# Fitting a nanobody to an HK97 gp10 family phage protein

An arginine projects from a helix of the target, an HK97 gp10 family phage protein from Nocardia. The starting nanobody meets it with a hydrogen bond from a histidine and the ring of a proline. All structures and effects on binding here are computed, not measured.

Target sequence: MPYARVYGTRRLQATLKRAGVGMDDLRDMHRAAAELAAARARVIGPRRTGRLVGTVRVSGTKNAGVVRMGNSATPYAEPIHWGWPARNIPANPFVSRAAQETEAEWTALYEQRRDELLAQVRGV

Starting nanobody: QVQLQESGGGLVQAGGSLRLSCVASGRISSSDAVVWFRQAPGKERKFVAAIFGSRTVYAESVKGRFTISRDNAKNTVHLQMNSLKPEDTAVYYCHSSDSDDNRPYWGKGTQVTVSS

Predicted starting complex, target first:
């Protein structure tokens, strides 16, 4: 099934971990970052029936937010996303494009958490 | 089945304020993101602000002027819009997904018109 991963830069993730971010907090942040990308994917995805766009879903792992699309009722998800040249189906990687287009927004989520944690160290 | 309903739109002069509400008629977990989008005439829907748990994210064009907040007891998300500009004119939509089955939900939108 097609998917995209969203996460902060390697340096940003390392800073969050040194600042003491909890693993459940990190998973929640990853899920929220994935939802920002997924919301865009639902807007730009193919509109013909809306069925494929309706399968867009998110999860948060310890390492990344994940945006997935497709299920057993939409077996055509993979060829629509990645293309199928032998059948003249061009790629439409709308989940990957959505993640790229929202990078500023989901990156800001991680940056805001970093700043919150650094402010707590200062003891205000 | 979750349904979202936006309200609070209207006509306001530049520099004025409006407060939008997005009421959910079903279950929305506090960990689910609720996202405001807006769509100006002839343009694509664009991200405005999001809230998830206690965290918020804003588009750069609205940062410092708009504030998103959540009232979990009323299952409602608010968007406080201050210092409104004519370029804020758009239909504003709220969006979320059900954490149990990940189904997306959109409201019908509320019109905001800012006159100069």
């Amino acid at each position: 099934m097609p998917y995209a991963r969203v996460y902060g830069t390697r340096r940003l993730q390392a800073t969050l971990k040194r600042a003491g971010v909890g693993m459940d907090d990190l998973r929640d942040m990853h899920r929220a970052a994935a939802e920002l990308a997924a919301a865009r994917a639902r807007v730009i995805g193919p509109r013909r029936t809306g069925r494929l766009v309706g399968t867009v879903r998110v999860s948060g792992t310890k390492n990344a937010g994940v945006v997935r699309m497709g299920n057993s009722a939409t077996p055509y998800a993979e060829p629509i996303h990645w293309g199928w040249p032998a059948r003249n189906i061009p790629a439409n990687p709308f989940v990957s494009r959505a993640a790229q287009e929202t990078e500023a927004e989901w990156t800001a989520l991680y940056e805001q958490r970093r700043d919150e944690l650094l402010a707590q160290v200062r003891g205000v | 089945q979750v349904q979202l309903q936006e309200s609070g739109g209207g006509l306001v002069q530049a520099g004025g304020s409006l407060r939008l509400s997005c009421v959910a008629s079903g279950r929305i977990s506090s960990s689910d993101a609720v996202v405001w989008f807006r769509q100006a005439p002839g343009k694509e829907r664009k991200f405005v602000a999001a809230i998830f748990g206690s965290r918020t994210v804003y588009a750069e064009s609205v940062k410092g002027r708009f504030t998103i907040s959540r009232d979990n007891a009323k299952n409602t998300v608010h968007l406080q819009m201050n210092s409104l500009k004519p370029e804020d004119t758009a239909v504003y939509y709220c969006h979320s997904s059900d954490s149990d089955d990940n189904r997306p939900y959109w409201g019908k939108g509320t019109q905001v018109t800012v006159s100069s």

Residues are numbered sequentially along each chain, without an antibody numbering scheme. Each trial makes one substitution in the baseline, the best binder so far.

## Trial 1: A33V

Is the effect of A33V, in CDR1, on affinity positive, negative, or null?

Prediction: Strongly positive. Alanine touches only target E35, whereas valine also reaches A32. Its two extra methyl groups probably fill space against the helix. Elsewhere, binder S99 gains a backbone hydrogen bond to target R31, and binder F52 loses target L109. A33V joins the baseline.

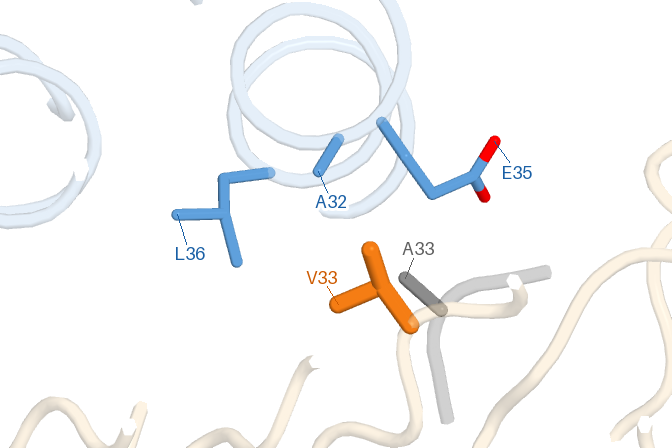
A33V beside target A32, E35 and L36, with the old side chain gray, the new one orange and target residues blue. Each close-up shows one of several predicted models, with close polar atoms joined by dashes; the description keeps to bonds found in a majority of the models.

## Trial 2: S99R

How does S99R, in CDR3, alter the way the binder recognises the target?

Prediction: Recognition is essentially unchanged. Arginine keeps the backbone hydrogen bond to target R31 and adds a salt bridge to D28. It also lies against the positively charged R31, so repulsion may cancel the benefit. Serine stays.

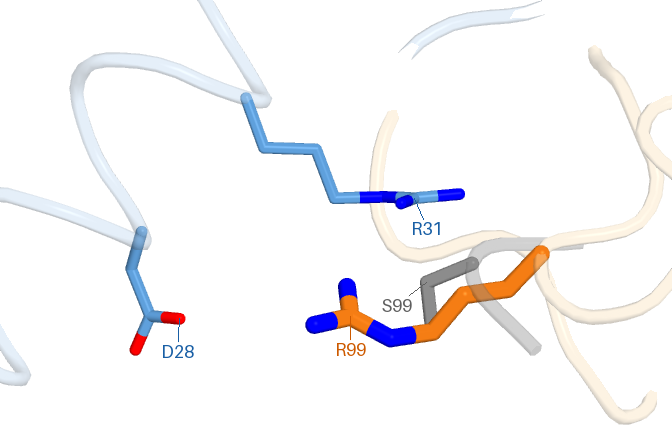
S99R with target D28 and R31.

## Trial 3: F52L

If we make F52L in CDR2, do we lose affinity?

Prediction: Yes, affinity falls. Phenylalanine covers target D28, M29 and A32, but the smaller leucine misses M29. Other losses include the contact between binder V33 and target A32. A broad ring seems to suit this surface better, and leucine is dropped.

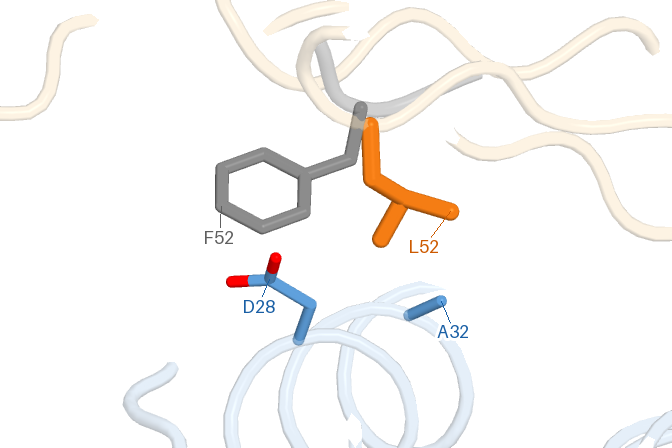
F52L near target D28 and A32, with the old binder superimposed on the new pose.

## Trial 4: V57L

True or false: V57L, in CDR2, would boost the binder's affinity for the target.

Prediction: False; affinity goes down. Valine rests on target E105, A108 and L109, while leucine keeps only the last two. Contacts also shift elsewhere, suggesting that the longer side chain changes how the binder sits. The baseline keeps valine.

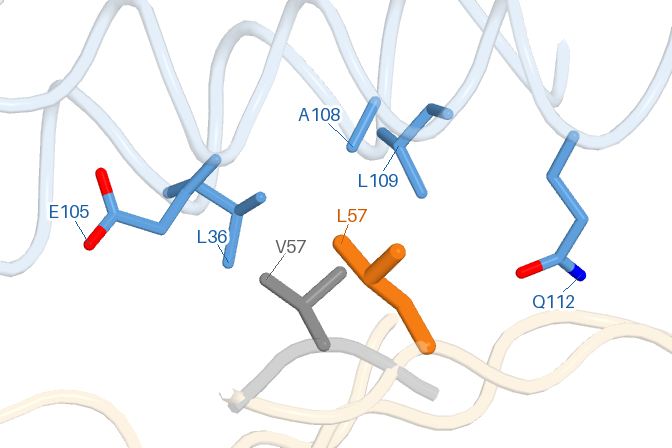
V57L among target L36, E105, A108, L109 and Q112.

## Trial 5: N102D

Is the effect of the CDR3 substitution N102D positive, negative, or null for affinity?

Prediction: Strongly negative. Both residues touch target R57 and hydrogen-bond to the backbone of target V58, but aspartate loses the packing against V58. Several distant contacts change too. Replacing a neutral amide with a charge may carry a desolvation cost, though the contacts alone do not explain so large a drop. Asparagine stays.

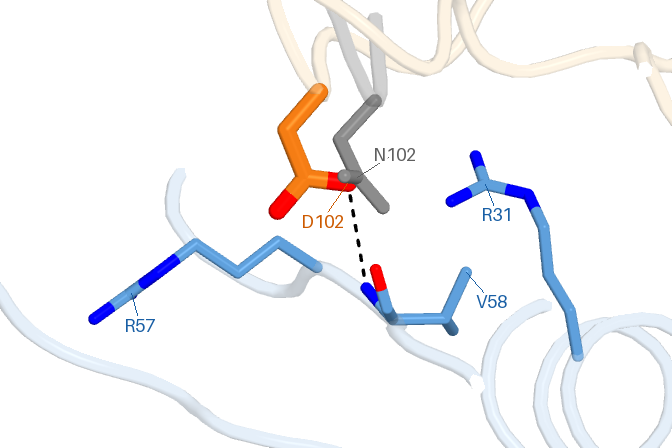
N102D with target R31, R57 and V58.

## Trial 6: R55W

How does R55W, in CDR2, affect recognition of the target?

Prediction: Recognition worsens. Arginine forms a salt bridge with target E116 while sitting near the like-charged R113. Tryptophan instead touches target D25, M29 and R113 and hydrogen-bonds to D25. The salt bridge disappears, as does the contact of binder V57 with target E105, so the bulky ring may unsettle its neighbours. It is not adopted.

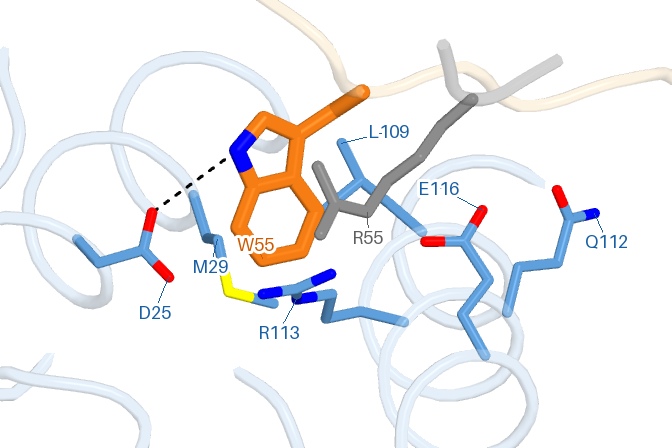
R55W among target D25, M29, R113 and E116.

## Trial 7: S97L

Do we lose affinity by making S97L in CDR3?

Prediction: Yes, affinity falls. Serine hydrogen-bonds to target E35, whereas leucine merely leans against it, and binder S99 loses its backbone bond to target R31. A purely nonpolar side chain is probably a poor neighbour for the glutamate. The baseline is unchanged.

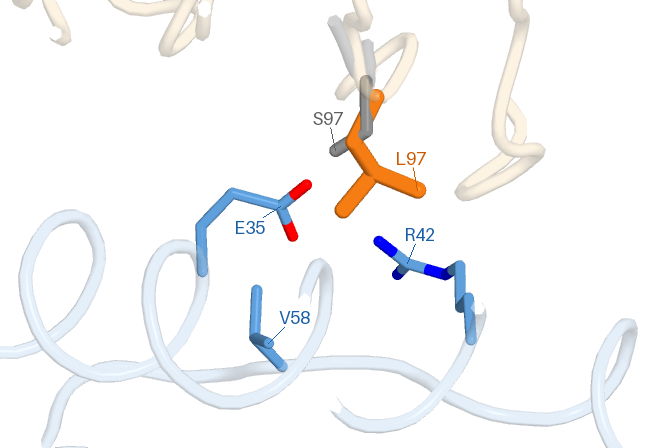
S97L with target E35, R42 and V58.

## Trial 8: S97H

True or false: S97H, at the same position, would raise affinity.

Prediction: False; affinity stays about level. Histidine trades the hydrogen bond to target E35 for packing against E35, R42 and R57. Binder D32 gains a salt bridge to target R31, while binder N102 loses its bond to target V58. Gains and losses appear to balance, and serine remains.

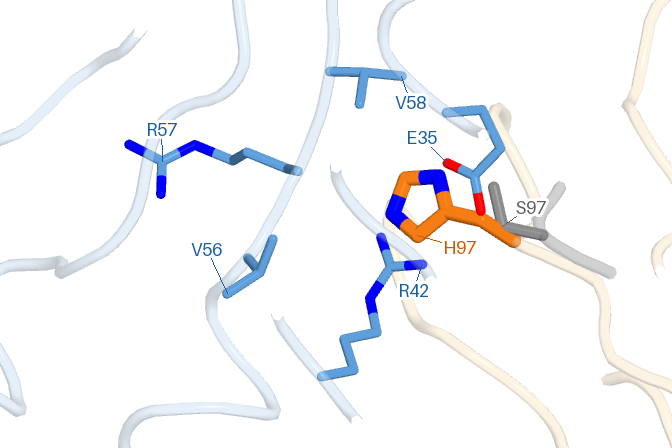
S97H beside target E35, R42 and R57.

## Trial 9: P104L

Is the effect of P104L, in CDR3, on affinity positive, negative, or null?

Prediction: Strongly negative. Leucine touches target R42 as proline does. However, binder framework residues F37 and R45 lose target V43, and R45 also loses its backbone hydrogen bond to target R40, although contacts form elsewhere. Proline's rigidity may hold the loop in a shape that lets the framework settle. Proline is kept.

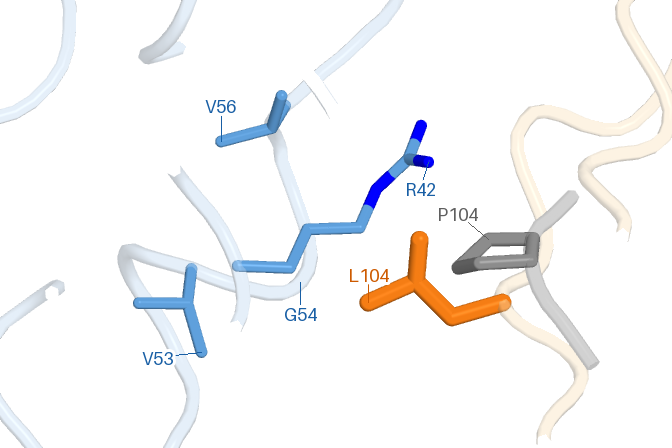
P104L with target R42, V53, G54 and V56.

## Trial 10: D100E

How does D100E, in CDR3, alter recognition?

Prediction: Recognition is much the same. Neither acid makes a lasting contact with the target, so lengthening the side chain while keeping its charge probably matters little. Aspartate stays.

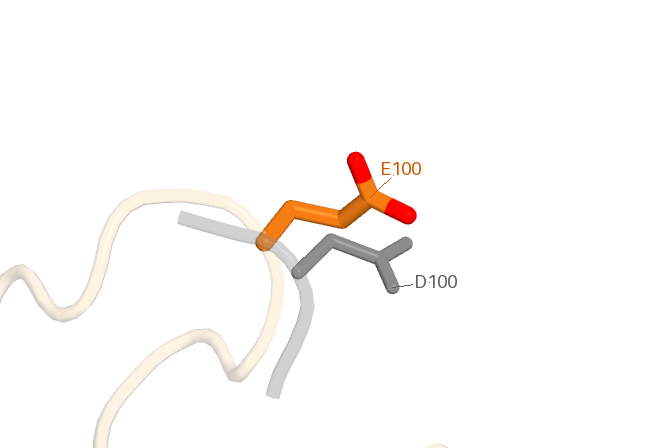
D100E, with no target residue close enough to be drawn.

## Trial 11: P104K

If we make P104K in CDR3, do we lose affinity?

Prediction: Yes, affinity falls. Lysine keeps the contact with target R42, reaches target V56 and R57, and hydrogen-bonds to the V56 backbone. It also brings a positive charge near R42, and binder F37 again loses target V43. Since neutral leucine fares even worse, the loss of proline's shape is the likelier shared cause. The baseline stands.

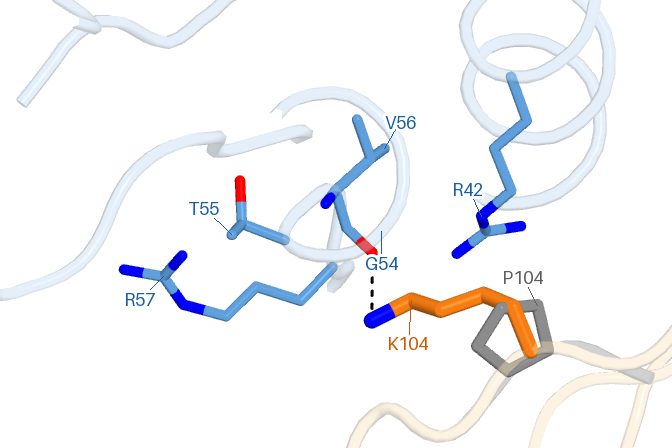
P104K beside target R42, V56 and R57.

## Trial 12: S97T

True or false: S97T, in CDR3, would strengthen binding.

Prediction: False; affinity stays about level. Threonine preserves the hydrogen bond to target E35 and adds packing against it. Taken with histidine and leucine, this suggests that polarity matters more here than one particular bond. Serine is retained.

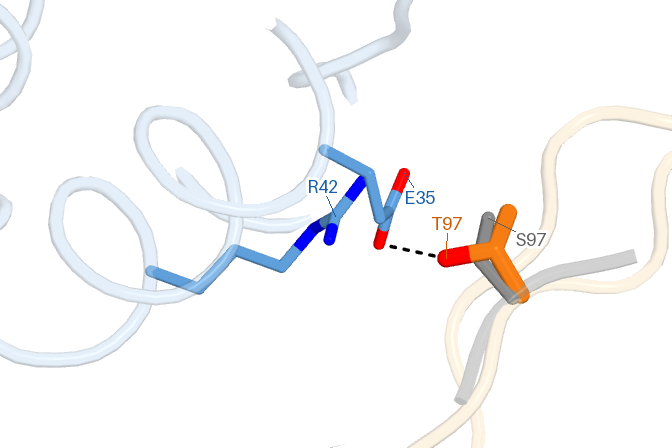
S97T with target E35 and R42.

## Trial 13: F52W

Does F52W, in CDR2, have a positive, negative, or null effect on affinity?

Prediction: Positive. Tryptophan keeps phenylalanine's contacts with target D28, M29 and A32 and extends to L109. Binder R55 also gains a contact with target Q112. The larger ring appears to bridge two helical stretches, consistent with the poorer result for the smaller leucine. F52W joins A33V in the baseline.

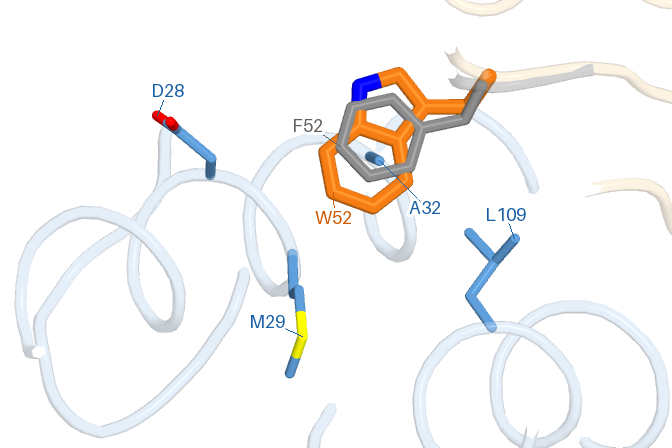
F52W among target D28, M29, A32 and L109.

## Trial 14: R55V

How does R55V, in CDR2, change the way the binder recognises the target?

Prediction: Recognition improves. Valine gives up the salt bridge to target E116 but still touches Q112 and R113, adds L109, and removes the like charge beside R113. Binder S54 now hydrogen-bonds to target E116 and binder W52 reaches target R113, though binder S97 loses its bond to target E35.

Tryptophan also removes the charge yet fares worse, albeit on an earlier baseline, so compact shape probably matters. R55V is carried forward.

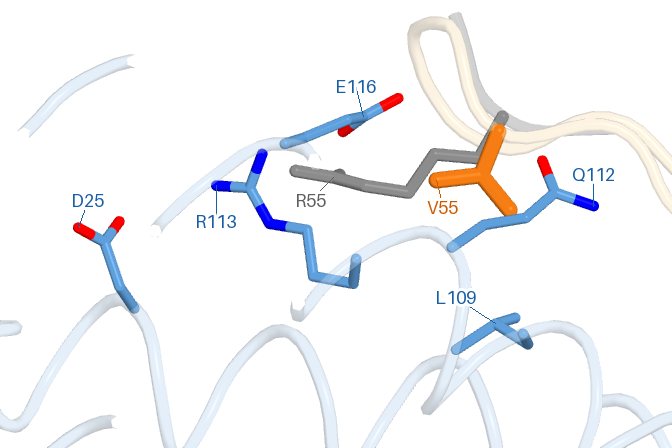
R55V with target L109, Q112, R113 and E116.

## Trial 15: S99Y

Does making S99Y in CDR3 cost us affinity?

Prediction: No, affinity is kept at about the same level. Like serine, tyrosine lies against target R31 and forms a backbone hydrogen bond with it. It adds a hydrogen bond to target D28, but as with arginine, reaching that acid brings no clear gain. Serine stays.

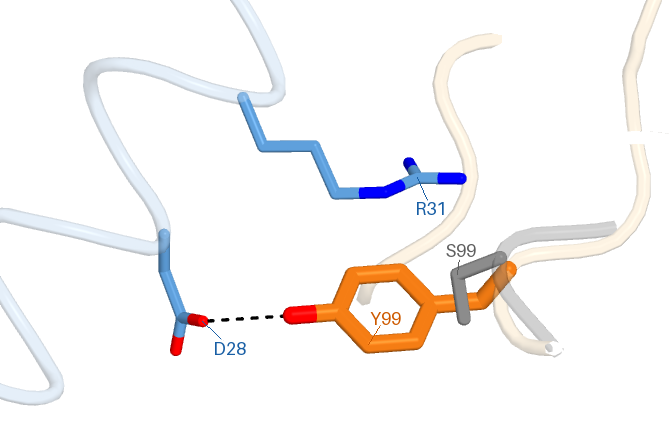
S99Y beside target D28 and R31.

## Trial 16: V33R

True or false: V33R, in CDR1, would boost affinity.

Prediction: False; affinity goes down sharply. Valine sits against target A32 and E35. With arginine, the binder cannot be placed reliably, so its contacts are unknown. The long, charged side chain may simply not fit where valine does. The baseline keeps valine.

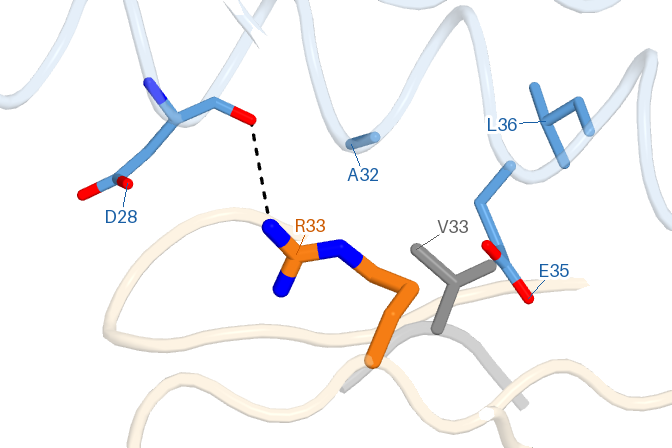
V33R with target D28, A32, E35 and L36.

## What this target wants from a binder

The best design combines A33V, F52W and R55V. It is predicted to bind far better than the starting nanobody, and its interface is modelled with confidence.

Final nanobody: QVQLQESGGGLVQAGGSLRLSCVASGRISSSDVVVWFRQAPGKERKFVAAIWGSVTVYAESVKGRFTISRDNAKNTVHLQMNSLKPEDTAVYYCHSSDSDDNRPYWGKGTQVTVSS

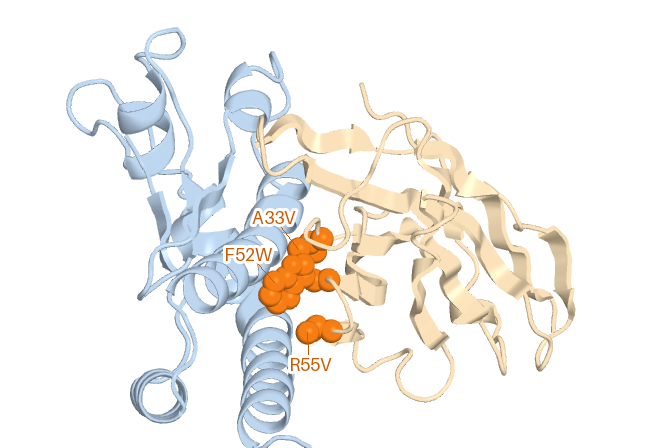
The final complex, with the target pale blue, the binder pale orange and side chains that differ from the start as orange spheres.

Against the target's helices, the predictions favor nonpolar side chains of well-matched size: valine at binder position 33, a broad aromatic ring at 52, and compact valines at 55 and 57 around target L109. They disfavor arginine at 33, leucine at 52 or 57, and tryptophan at 55.

In CDR3, they favor a polar residue over leucine at 97, neutral asparagine over aspartate at 102, and proline over leucine or lysine at 104, beside target R42. Binder positions 99 and 100 tolerate the substitutions tried without benefiting from them.

Binder H95 and framework residues F37, E44, R45, F47 and W106 also carry the modelled interface, including a salt bridge from E44 to target R40 and packing around target V43. These positions are untested, but binder F37 loses target V43 in many of the poorer designs, so the predictions appear to favor substitutions that leave this packing intact.